# Designing an antibody Fv against an RnlA/LsoA toxin domain protein

The target is a bacterial toxin RNase RnlA/LsoA DBD domain-containing protein.

Target sequence: MELQKNADWYQYLDECQKELVVVSFSLLNKKEALADLKDYSFIVFSMAKAYEGFLKKVFFDLYLINKETYEGRRFRIGRALNPDIRDNQRDQDWLYDDVAHKFGKEIARQLWDTWLVCRNRVFHYFSDCTQFLSFDEAAERVKMMEEAMQLVTNQLKK

Starting Fv, with heavy chain (HC) and light chain (LC) each numbered sequentially: VH: EVQLQQSGAELVKPGASVKLSCKASGYTFTDYFIHWVKQRPGRGLEWIGRIYPDSSGAKYNEKFKSKATLTVDKPSSTAYMQLSSLTSEDSAVYYCARPLTPGLNDATYWGQGTTLTVSS VL: QAVVTQESALTTSPGETVTLTCRSSTGAITTGNDANWVQEKPDHLFTGLIGGTSIRVPGVPARFSGSLIGNKAALTITGAQTEDEAIYFCALKDGTRQVFGGGTKLTVL

Backbone model:
Amino acid sequence: MELQKNADWYQYLDECQKELVVVSFSLLNKKEALADLKDYSFIVFSMAKAYEGFLKKVFFDLYLINKETYEGRRFRIGRALNPDIRDNQRDQDWLYDDVAHKFGKEIARQLWDTWLVCRNRVFHYFSDCTQFLSFDEAAERVKMMEEAMQLVTNQLKK
Amino acid sequence: EVQLQQSGAELVKPGASVKLSCKASGYTFTDYFIHWVKQRPGRGLEWIGRIYPDSSGAKYNEKFKSKATLTVDKPSSTAYMQLSSLTSEDSAVYYCARPLTPGLNDATYWGQGTTLTVSS
Amino acid sequence: QAVVTQESALTTSPGETVTLTCRSSTGAITTGNDANWVQEKPDHLFTGLIGGTSIRVPGVPARFSGSLIGNKAALTITGAQTEDEAIYFCALKDGTRQVFGGGTKLTVL
Repeated sequence: MELQKNADWYQYLDECQKELVVVSFSLLNKKEALADLKDYSFIVFSMAKAYEGFLKKVFFDLYLINKETYEGRRFRIGRALNPDIRDNQRDQDWLYDDVAHKFGKEIARQLWDTWLVCRNRVFHYFSDCTQFLSFDEAAERVKMMEEAMQLVTNQLKK
Repeated sequence: EVQLQQSGAELVKPGASVKLSCKASGYTFTDYFIHWVKQRPGRGLEWIGRIYPDSSGAKYNEKFKSKATLTVDKPSSTAYMQLSSLTSEDSAVYYCARPLTPGLNDATYWGQGTTLTVSS
Repeated sequence: QAVVTQESALTTSPGETVTLTCRSSTGAITTGNDANWVQEKPDHLFTGLIGGTSIRVPGVPARFSGSLIGNKAALTITGAQTEDEAIYFCALKDGTRQVFGGGTKLTVL
């Protein structure tokens, strides 16, 4: 899997976010050197941090969050973008409807599903032992986040 | 044509509740936020809140959280605002408004307004 | 808690160009604020003129245009007409909220 540094989603990232992306892609280029491990979820970790930063940057650029929130440590993507959160938890920081209004429901759902599959579930323990990722499953997670970011940056250019 | 047709004027007593309506036509009701705005003479325009008809999700100006409740009825393409525990401070003209396009969060298409008078 | 400020009143003459401005207490206005302009005429008749900073609402006369000038949003009426005498409000997106300015009363003599 090759990093396309000319892609709109990569160019949109800040420098810290780009460095995180490069780490995950560098690890993906070392399949033979990383052979014979039980779990490859560590490959996803840096890309998932970049994806979180990307989403916060998008929300800031769209004026959905202010500078203090963007630069602070309290804002949570897992709460803000969750379409299934309970009604009494849908406060000012719940943004799923704003994202769906801005980009359409299909993109809003894909951003959430990508977060759920690539960030939330990858770093949880499950008693049925589904927390292990093969190398190819880790590559798929990195690709999912890339595709989600490309969809958003396509809309931002409109 | 985009139209937001609001319910007629209301005369109510203090302490009562009222439910104002805003019937949308000429567009896909579920694609756009509906904003609600209060106008009193000399007080300008106050944003009350907005609702997304697709999800029925609502957000409110903190000042109006305990006063206003926003709902929708998708089959009739109608948005509602209920105002509770009415006082003379609630006497105003109330508007619903819609953004220009789905990608924007502005208040560009306006209903004709509903005058609410709270009088003993 | 943004405060949106507009000129309280402006006077112009038929055929002149007039520019109304809108300023935010939180900083410079950008396209991300989704600035919009609405006209209020007697009997509480509100007509949207401009949305998304510069997009003219269908059916609005071409003499109305929206822009950003410096740190402000602006509504420009090129060749004002007597029927343009009205109150003009700007509104800005602040997070998920709408914040209205106090309105500018435009007199056309």

All structures and binding outcomes here are predictions from modeled interfaces, not measurements.

## The light chain beside target Tyr63

The first design combined LC Asn33→Gln and LC Gly95→Ala, and its predicted effect was positive. LC Gln33 lay against target Tyr63 as the asparagine had, and LC Ala95 kept the backbone hydrogen bond to that tyrosine. Alanine restricts a loop more than glycine does, which may have helped, but the contacts offered no clear explanation. This became the working design.

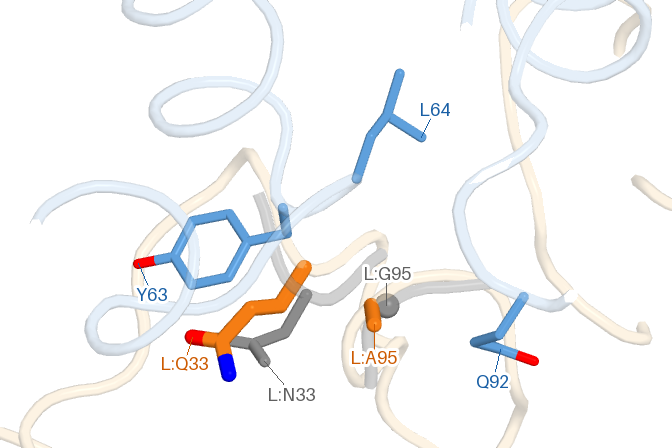
LC Gly95→Ala and Asn33→Gln near target Tyr63, Leu64 and Gln92, with old side chains gray, new ones orange and target residues blue. Dashes in these pictures mark polar contacts in a single prediction; the description keeps to bonds found in a majority of the models.

## CDR-L3 and the heavy-chain loops around target Asp98

HC Pro99→Asp with LC Thr96→Ala was predicted to be harmless, but no better. In CDR-H3, a hydrogen bond to target His101 replaced the proline's packing. In CDR-L3, the threonine's contacts with target Gln92 and Asp98 gave way to a backbone bond with Tyr63 and packing on Leu64. Gains and losses may have balanced, and the working design stayed unchanged.

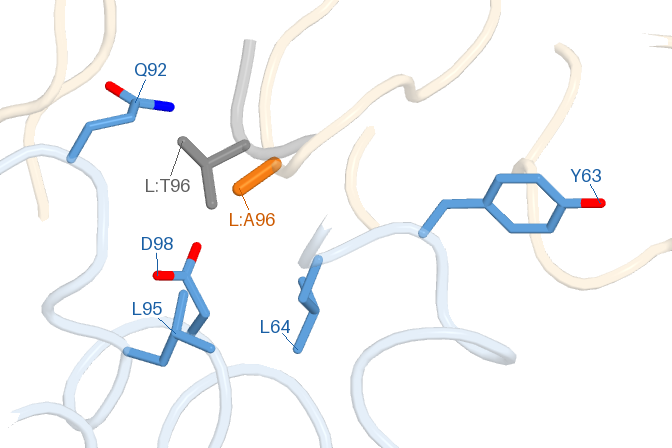
LC Thr96→Ala among target Tyr63, Leu64, Gln92 and Asp98.

Together, HC Arg50→Ile, HC Asp54→His and LC Thr96→Asn were predicted to be severely damaging. Both CDR-H2 mutations removed salt bridges: HC Ile50 had no stable contact in place of the pairing with target Asp98, and HC His54 merely rested against target Lys105. LC Asn96 bonded to the backbone of target Gln92 but left Asp98. Lost charge pairing was the likeliest cause.

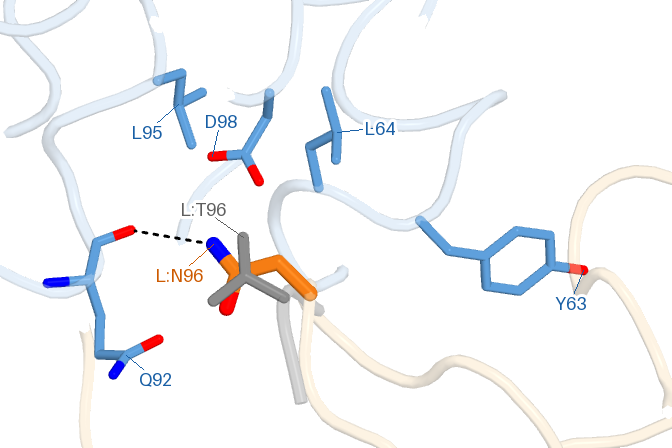
LC Thr96→Asn near target Gln92, Leu95 and Asp98.

The predicted effect of HC Pro99→Glu, HC Leu104→Met, LC Asp94→Val and LC Thr96→Val was strongly negative. Previously, the proline had packed on target His101, the leucine had grazed it, and the threonine had engaged target Gln92 and Asp98. The new complex could not be modeled reliably, so contacts could not explain the loss.

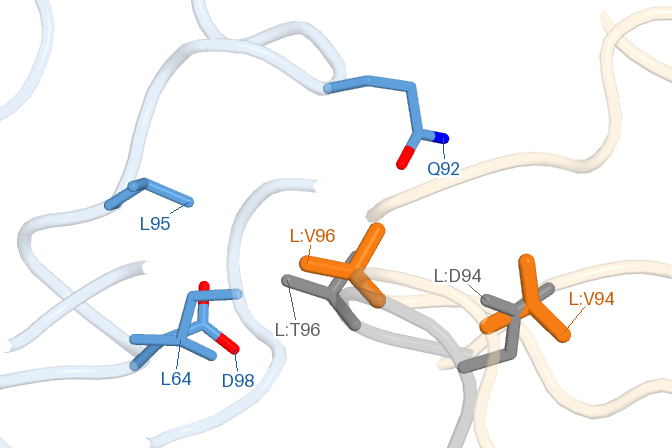
LC Thr96→Val and Asp94→Val, with target Leu64, Gln92, Leu95 and Asp98.

A design carrying HC Tyr52→Ser, HC Asp54→Leu, HC Gly103→Val and LC Gly32→Lys was predicted to diminish binding. HC Ser52 hydrogen-bonded to target His101 but lost the ring's packing on Ala100 and His101, while LC Lys32 reached target Asp61 and Tyr63. HC Leu54 and HC Val103 only packed against target Lys105 and Lys102, replacing a salt bridge and a backbone bond, respectively. Nonpolar contact seemed a poor substitute beside these lysines.

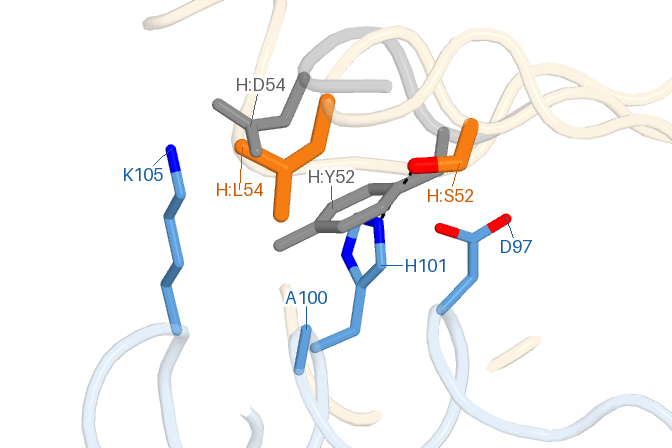
HC Tyr52→Ser and Asp54→Leu facing target Asp97, Ala100, His101 and Lys105.

Next came HC Arg50→Tyr, HC Pro102→Val and LC Thr96→Ile, a combination predicted to be harmful. HC Tyr50 could hydrogen-bond to target Asp98 but could not offset its charge, which probably mattered. LC Ile96 lay against target Gln92 without the threonine's hydrogen bond. HC Val102, like the proline, only brushed target His101.

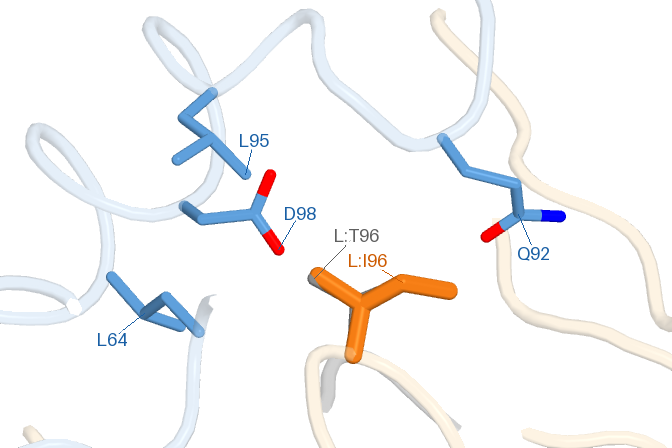
LC Thr96→Ile beside target Leu64, Gln92 and Asp98.

HC Ser55→Thr and LC Thr96→Ala were predicted to be tolerated, with no net change. HC Thr55 preserved the hydrogen bond to target Asp97 and, being a methyl group larger, also packed against it. LC Ala96 made no lasting contact this time, suggesting that the threonine's hold on target Gln92 and Asp98 was dispensable. The working design was kept.

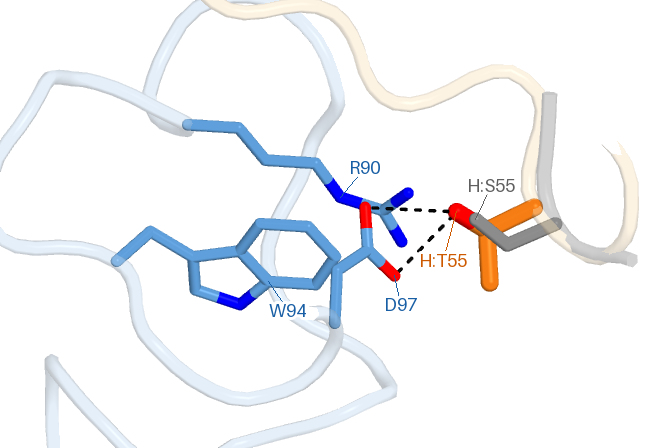
HC Ser55→Thr near target Arg90, Trp94 and Asp97.

For HC Tyr32→Gln with LC Thr96→Tyr, the predicted effect was negative. HC Gln32 turned a marginal contact with target His101 into a hydrogen bond, but neighboring HC Phe33 lost its backbone bond there. LC Tyr96 still bonded to target Gln92 while leaving Asp98. Every larger residue tried at LC 96 had come in a poorer design, hinting at limited room, though none was tested alone.

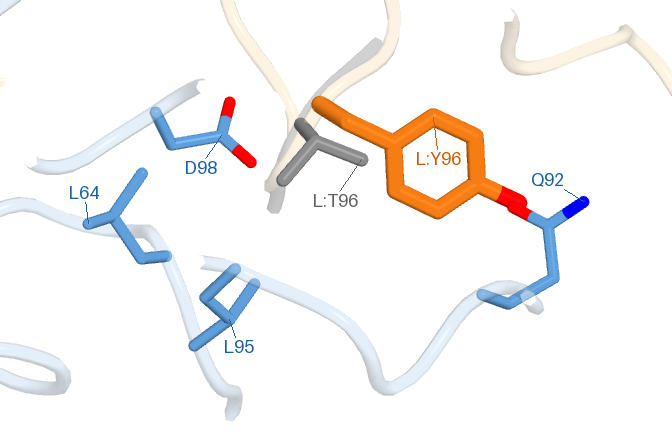
LC Thr96→Tyr with target Leu64, Gln92, Leu95 and Asp98.

HC Asn105→Tyr, LC Lys93→Leu and LC Thr96→Ala were together predicted to be advantageous. Where the asparagine had made no stable contact, HC Tyr105 reached target Leu64, Asp98 and Lys102 and bonded to the Asp98 backbone. LC Leu93 gave up a bond to the backbone of target Leu62 but stayed against Tyr63. LC Ala96 again traded target Gln92 and Asp98 for Leu64 and the Tyr63 backbone. The tyrosine's reach was a plausible source of the gain, and all three mutations entered the working design.

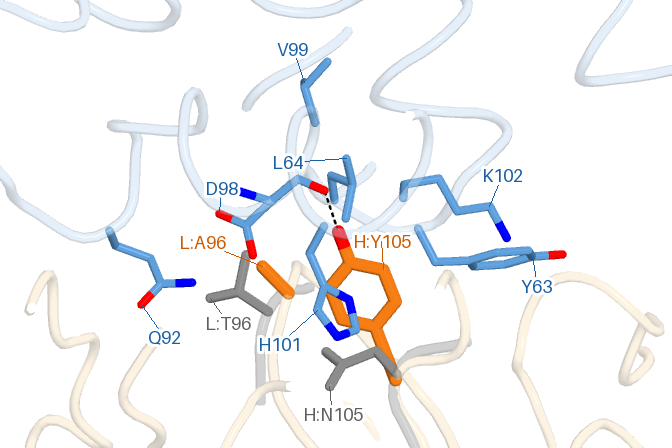
LC Thr96→Ala and HC Asn105→Tyr among target Tyr63, Leu64, Asp98 and Lys102.

## The rims at target Lys105 and Leu62

Pairing HC Phe33→Tyr with HC Asp54→Pro was predicted to be damaging. HC Tyr33 retained the ring's packing on target Asp98 and His101 and gained a hydrogen bond to Asp98, though its backbone bond to His101 disappeared. HC Pro54 lost hold of target Lys105 altogether. Once more, a poorer design lacked that salt bridge, suggesting that the acid was valuable.

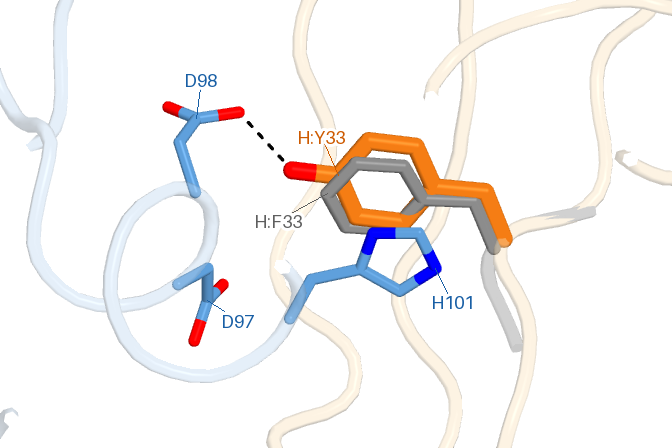
HC Phe33→Tyr beside target Asp97, Asp98 and His101.

HC Pro99→Asp, HC Leu104→Ile and LC Gly32→Phe left predicted binding about the same. HC Asp99 bonded to target His101, which HC Ile104 only skimmed, as the leucine had. LC Phe32 covered target Leu62 and Tyr63, a greasy surface the glycine had hardly reached. Elsewhere, HC Phe33 and HC Tyr52 lost contacts with target His101, and LC Thr30 lost its bond to Tyr63, perhaps canceling the gains. These mutations were not adopted.

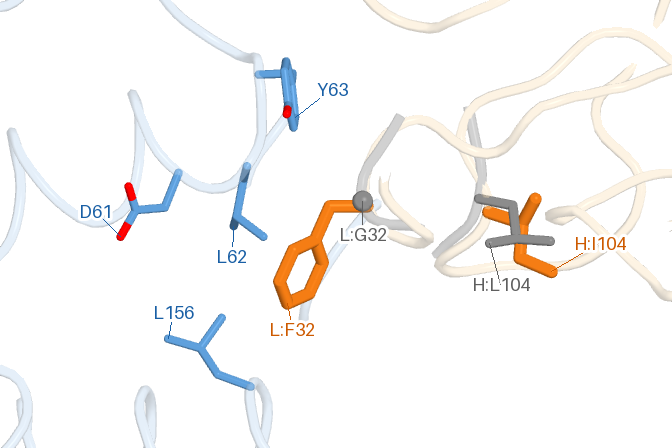
LC Gly32→Phe and HC Leu104→Ile, with target Asp61, Leu62, Tyr63 and Leu156.

## The target's 63–66 loop and the 97–102 helical face

The set HC Ser55→Thr, HC Pro99→Asp, LC Gly32→Phe and LC Ala95→Asn was predicted to boost binding. HC Thr55 added packing on target Asp97, HC Asp99 bonded to target His101, and LC Phe32 spread across target Leu62, Tyr63 and Leu156. LC Asn95 kept the alanine's backbone bonds to target Tyr63 and Gln92, lost its packing on Ile65, and added a hydrogen bond to the Asn66 backbone.

The other three mutations had appeared in neutral designs, so the asparagine's amide may have tipped the balance, although the combination could equally have mattered. All four joined the working design.

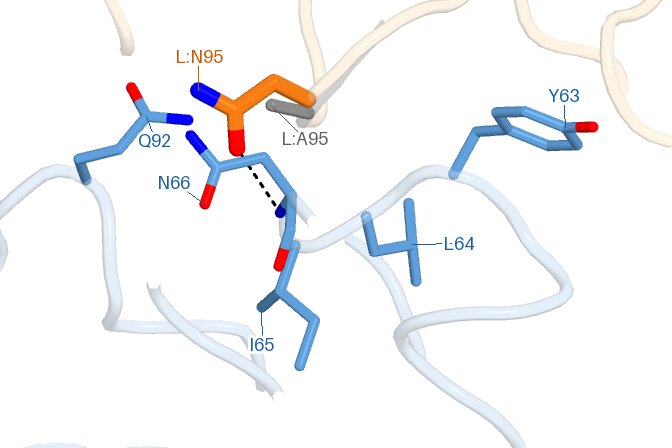
LC Ala95→Asn beside target Tyr63, Ile65, Asn66 and Gln92.

HC Arg50→His, HC Lys59→Met and LC Gln33→Thr were predicted to be very harmful. The arginine had formed salt bridges with target Asp97 and Asp98, whereas HC His50 scarcely reached Asp98. HC Met59 still lay on target Gln92 but lost the lysine's salt bridge to Asp98 and its bonds to the Gln92 and Trp94 backbones. LC Thr33 stayed against target Tyr63. Leaving the acidic patch without its positive partners probably explained the drop.

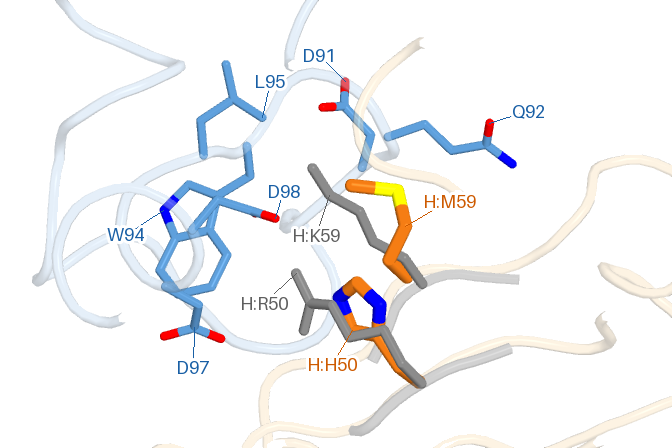
HC Lys59→Met and Arg50→His facing target Gln92, Trp94, Asp97 and Asp98.

With HC Thr55→Ser, HC Tyr105→Gly, LC Asn95→Gly and LC Ala96→Gly, the predicted effect was negative. Both LC glycines kept their backbone bonds to target Tyr63, but contacts with Leu64, Asn66 and Gln92 vanished. HC Gly105 lost the tyrosine's bond to target Asp98, and HC Ser55 bonded to Asp97 without packing on it. The side chains apparently contributed something the backbone could not, and the glycines may also have loosened the loops.

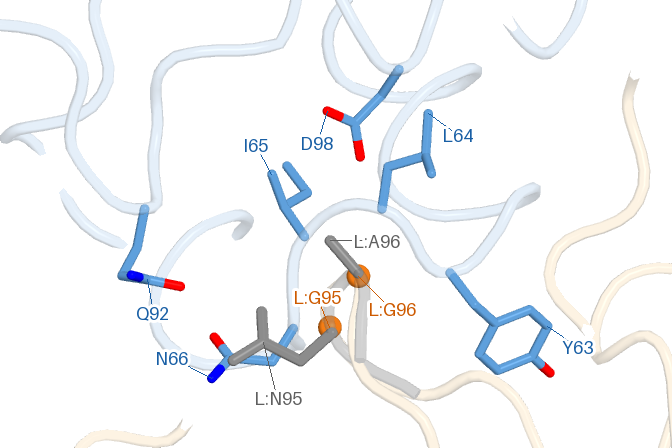
LC Asn95→Gly and Ala96→Gly along target Tyr63, Leu64, Asn66 and Gln92.

HC Tyr32→Trp with HC Tyr52→Gly was predicted to be tolerated, without improving on the working design. HC Trp32 lost only a faint contact with target His101, but HC Gly52 gave up the ring's packing on Asp97 and His101. Meanwhile, HC Thr55 picked up target Arg90 and Trp94, and HC Phe33 packed on Asp97, which may have compensated. HC Tyr52 therefore seemed less essential than its contacts implied.

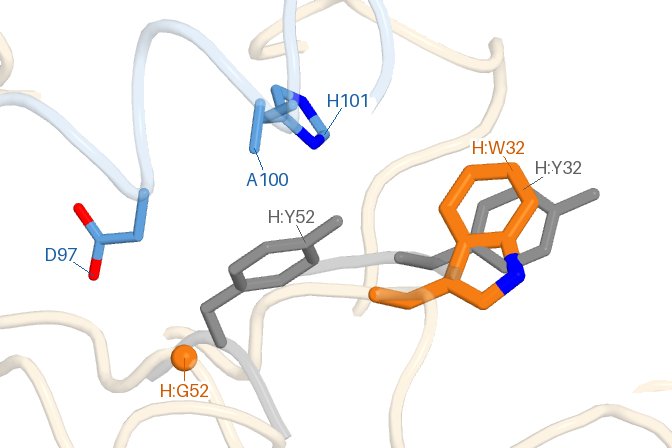
HC Tyr52→Gly and Tyr32→Trp near target Asp97, Ala100 and His101.

Combining HC Tyr52→Thr, HC Gly103→Thr, HC Leu104→Ile and LC Asn95→Gly was predicted to diminish binding. HC Thr52 bonded to target Asp97 but left His101. HC Thr103 lost the glycine's backbone bonds to target His101 and Lys102, although HC Ile104 gained one to His101. LC Gly95 again let go of target Asn66 and Gln92. Since HC 52 had tolerated losing its ring, the changes at HC 103 and LC 95 were likelier causes.

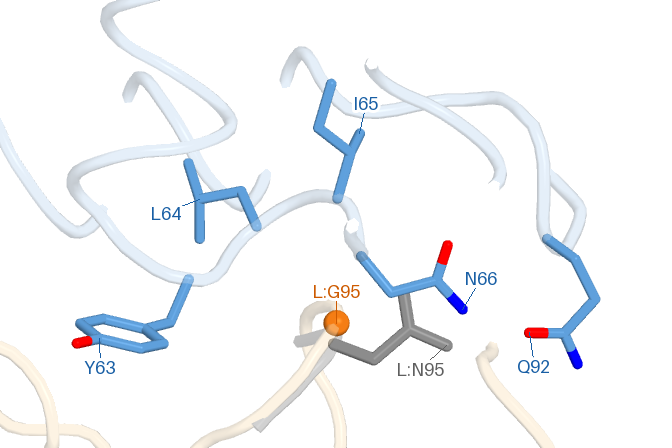
LC Asn95→Gly near target Tyr63, Asn66 and Gln92.

HC Gly57→Gln, HC Gly103→Asp, LC Gln33→Glu and LC Leu93→Phe were predicted to be highly damaging. Yet HC Gln57 gained packing on target Arg90 and Trp94, LC Glu33 added a hydrogen bond to target Tyr63, and LC Phe93 extended to target Leu64. HC Asp103 kept the backbone bond to target Lys102 but lost the one to His101. The contacts did not account for so large a drop; strain from replacing glycines or the burial of new charges may have contributed.

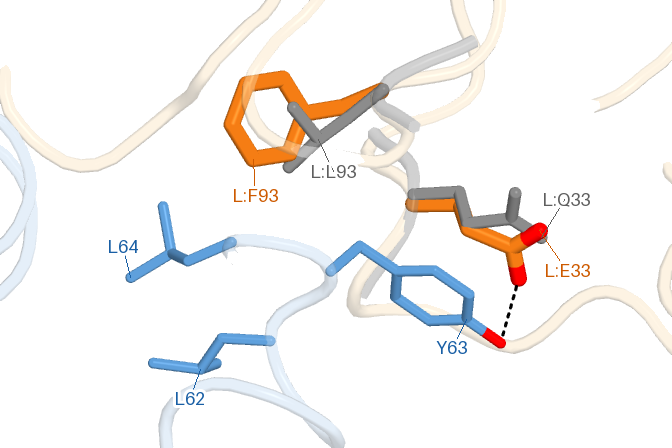
LC Leu93→Phe and Gln33→Glu around target Leu62, Tyr63 and Leu64.

## What the target wants from a binder

The best design overall was the working design completed by the set containing LC Ala95→Asn. It carried HC Thr55, Asp99 and Tyr105, and LC Phe32, Gln33, Leu93, Asn95 and Ala96. Its interface was modeled confidently, and it was predicted to bind far better than the starting Fv.

Final sequence: VH: EVQLQQSGAELVKPGASVKLSCKASGYTFTDYFIHWVKQRPGRGLEWIGRIYPDTSGAKYNEKFKSKATLTVDKPSSTAYMQLSSLTSEDSAVYYCARDLTPGLYDATYWGQGTTLTVSS VL: QAVVTQESALTTSPGETVTLTCRSSTGAITTFQDANWVQEKPDHLFTGLIGGTSIRVPGVPARFSGSLIGNKAALTITGAQTEDEAIYFCALLDNARQVFGGGTKLTVL

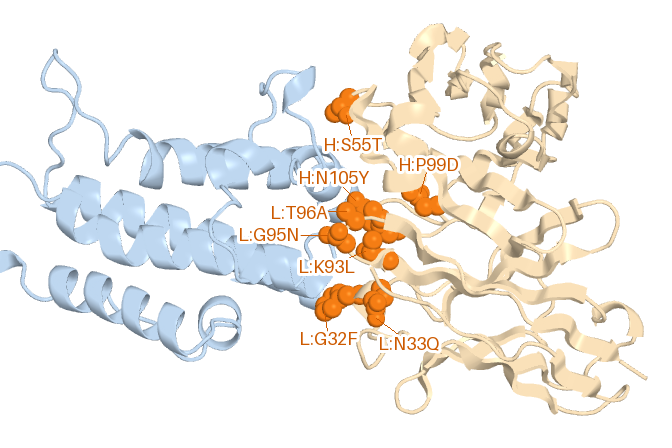
The final complex, with the target pale blue, the binder pale orange and side chains that differ from the start shown as orange spheres.

Mutations were always tested in groups, so preferences at single positions remain inferences. Most consistently, the predictions favored complementary charges in CDR-H2: HC Arg50 and Lys59 against the target's Asp97–Asp98 patch, and HC Asp54 against target Lys105. Every design that replaced one of these fared worse.

Along the same target helix, they favored glycine at HC 103, whose backbone bonded to target His101 and Lys102, and a tyrosine at HC 105 reaching target Asp98. HC Phe33 and Tyr52 packed on target His101, though the tyrosine could be spared in one design. HC Thr55 and Asp99 supplied compatible hydrogen bonds to target Asp97 and His101, without a clear benefit of their own.

Around target Tyr63, the predictions favored packing from LC Phe32, Gln33 and Leu93, with backbone bonds from CDR-L3. Asparagine at LC 95 also reached the backbone of target Asn66, and a small alanine at LC 96 fitted against target Leu64.

The predictions argued against neutralizing the CDR-H2 charges, adding a side chain at HC 103, enlarging LC 96, or stripping LC 95, LC 96 and HC 105 down to glycine. New contacts elsewhere did not rescue designs that made those changes.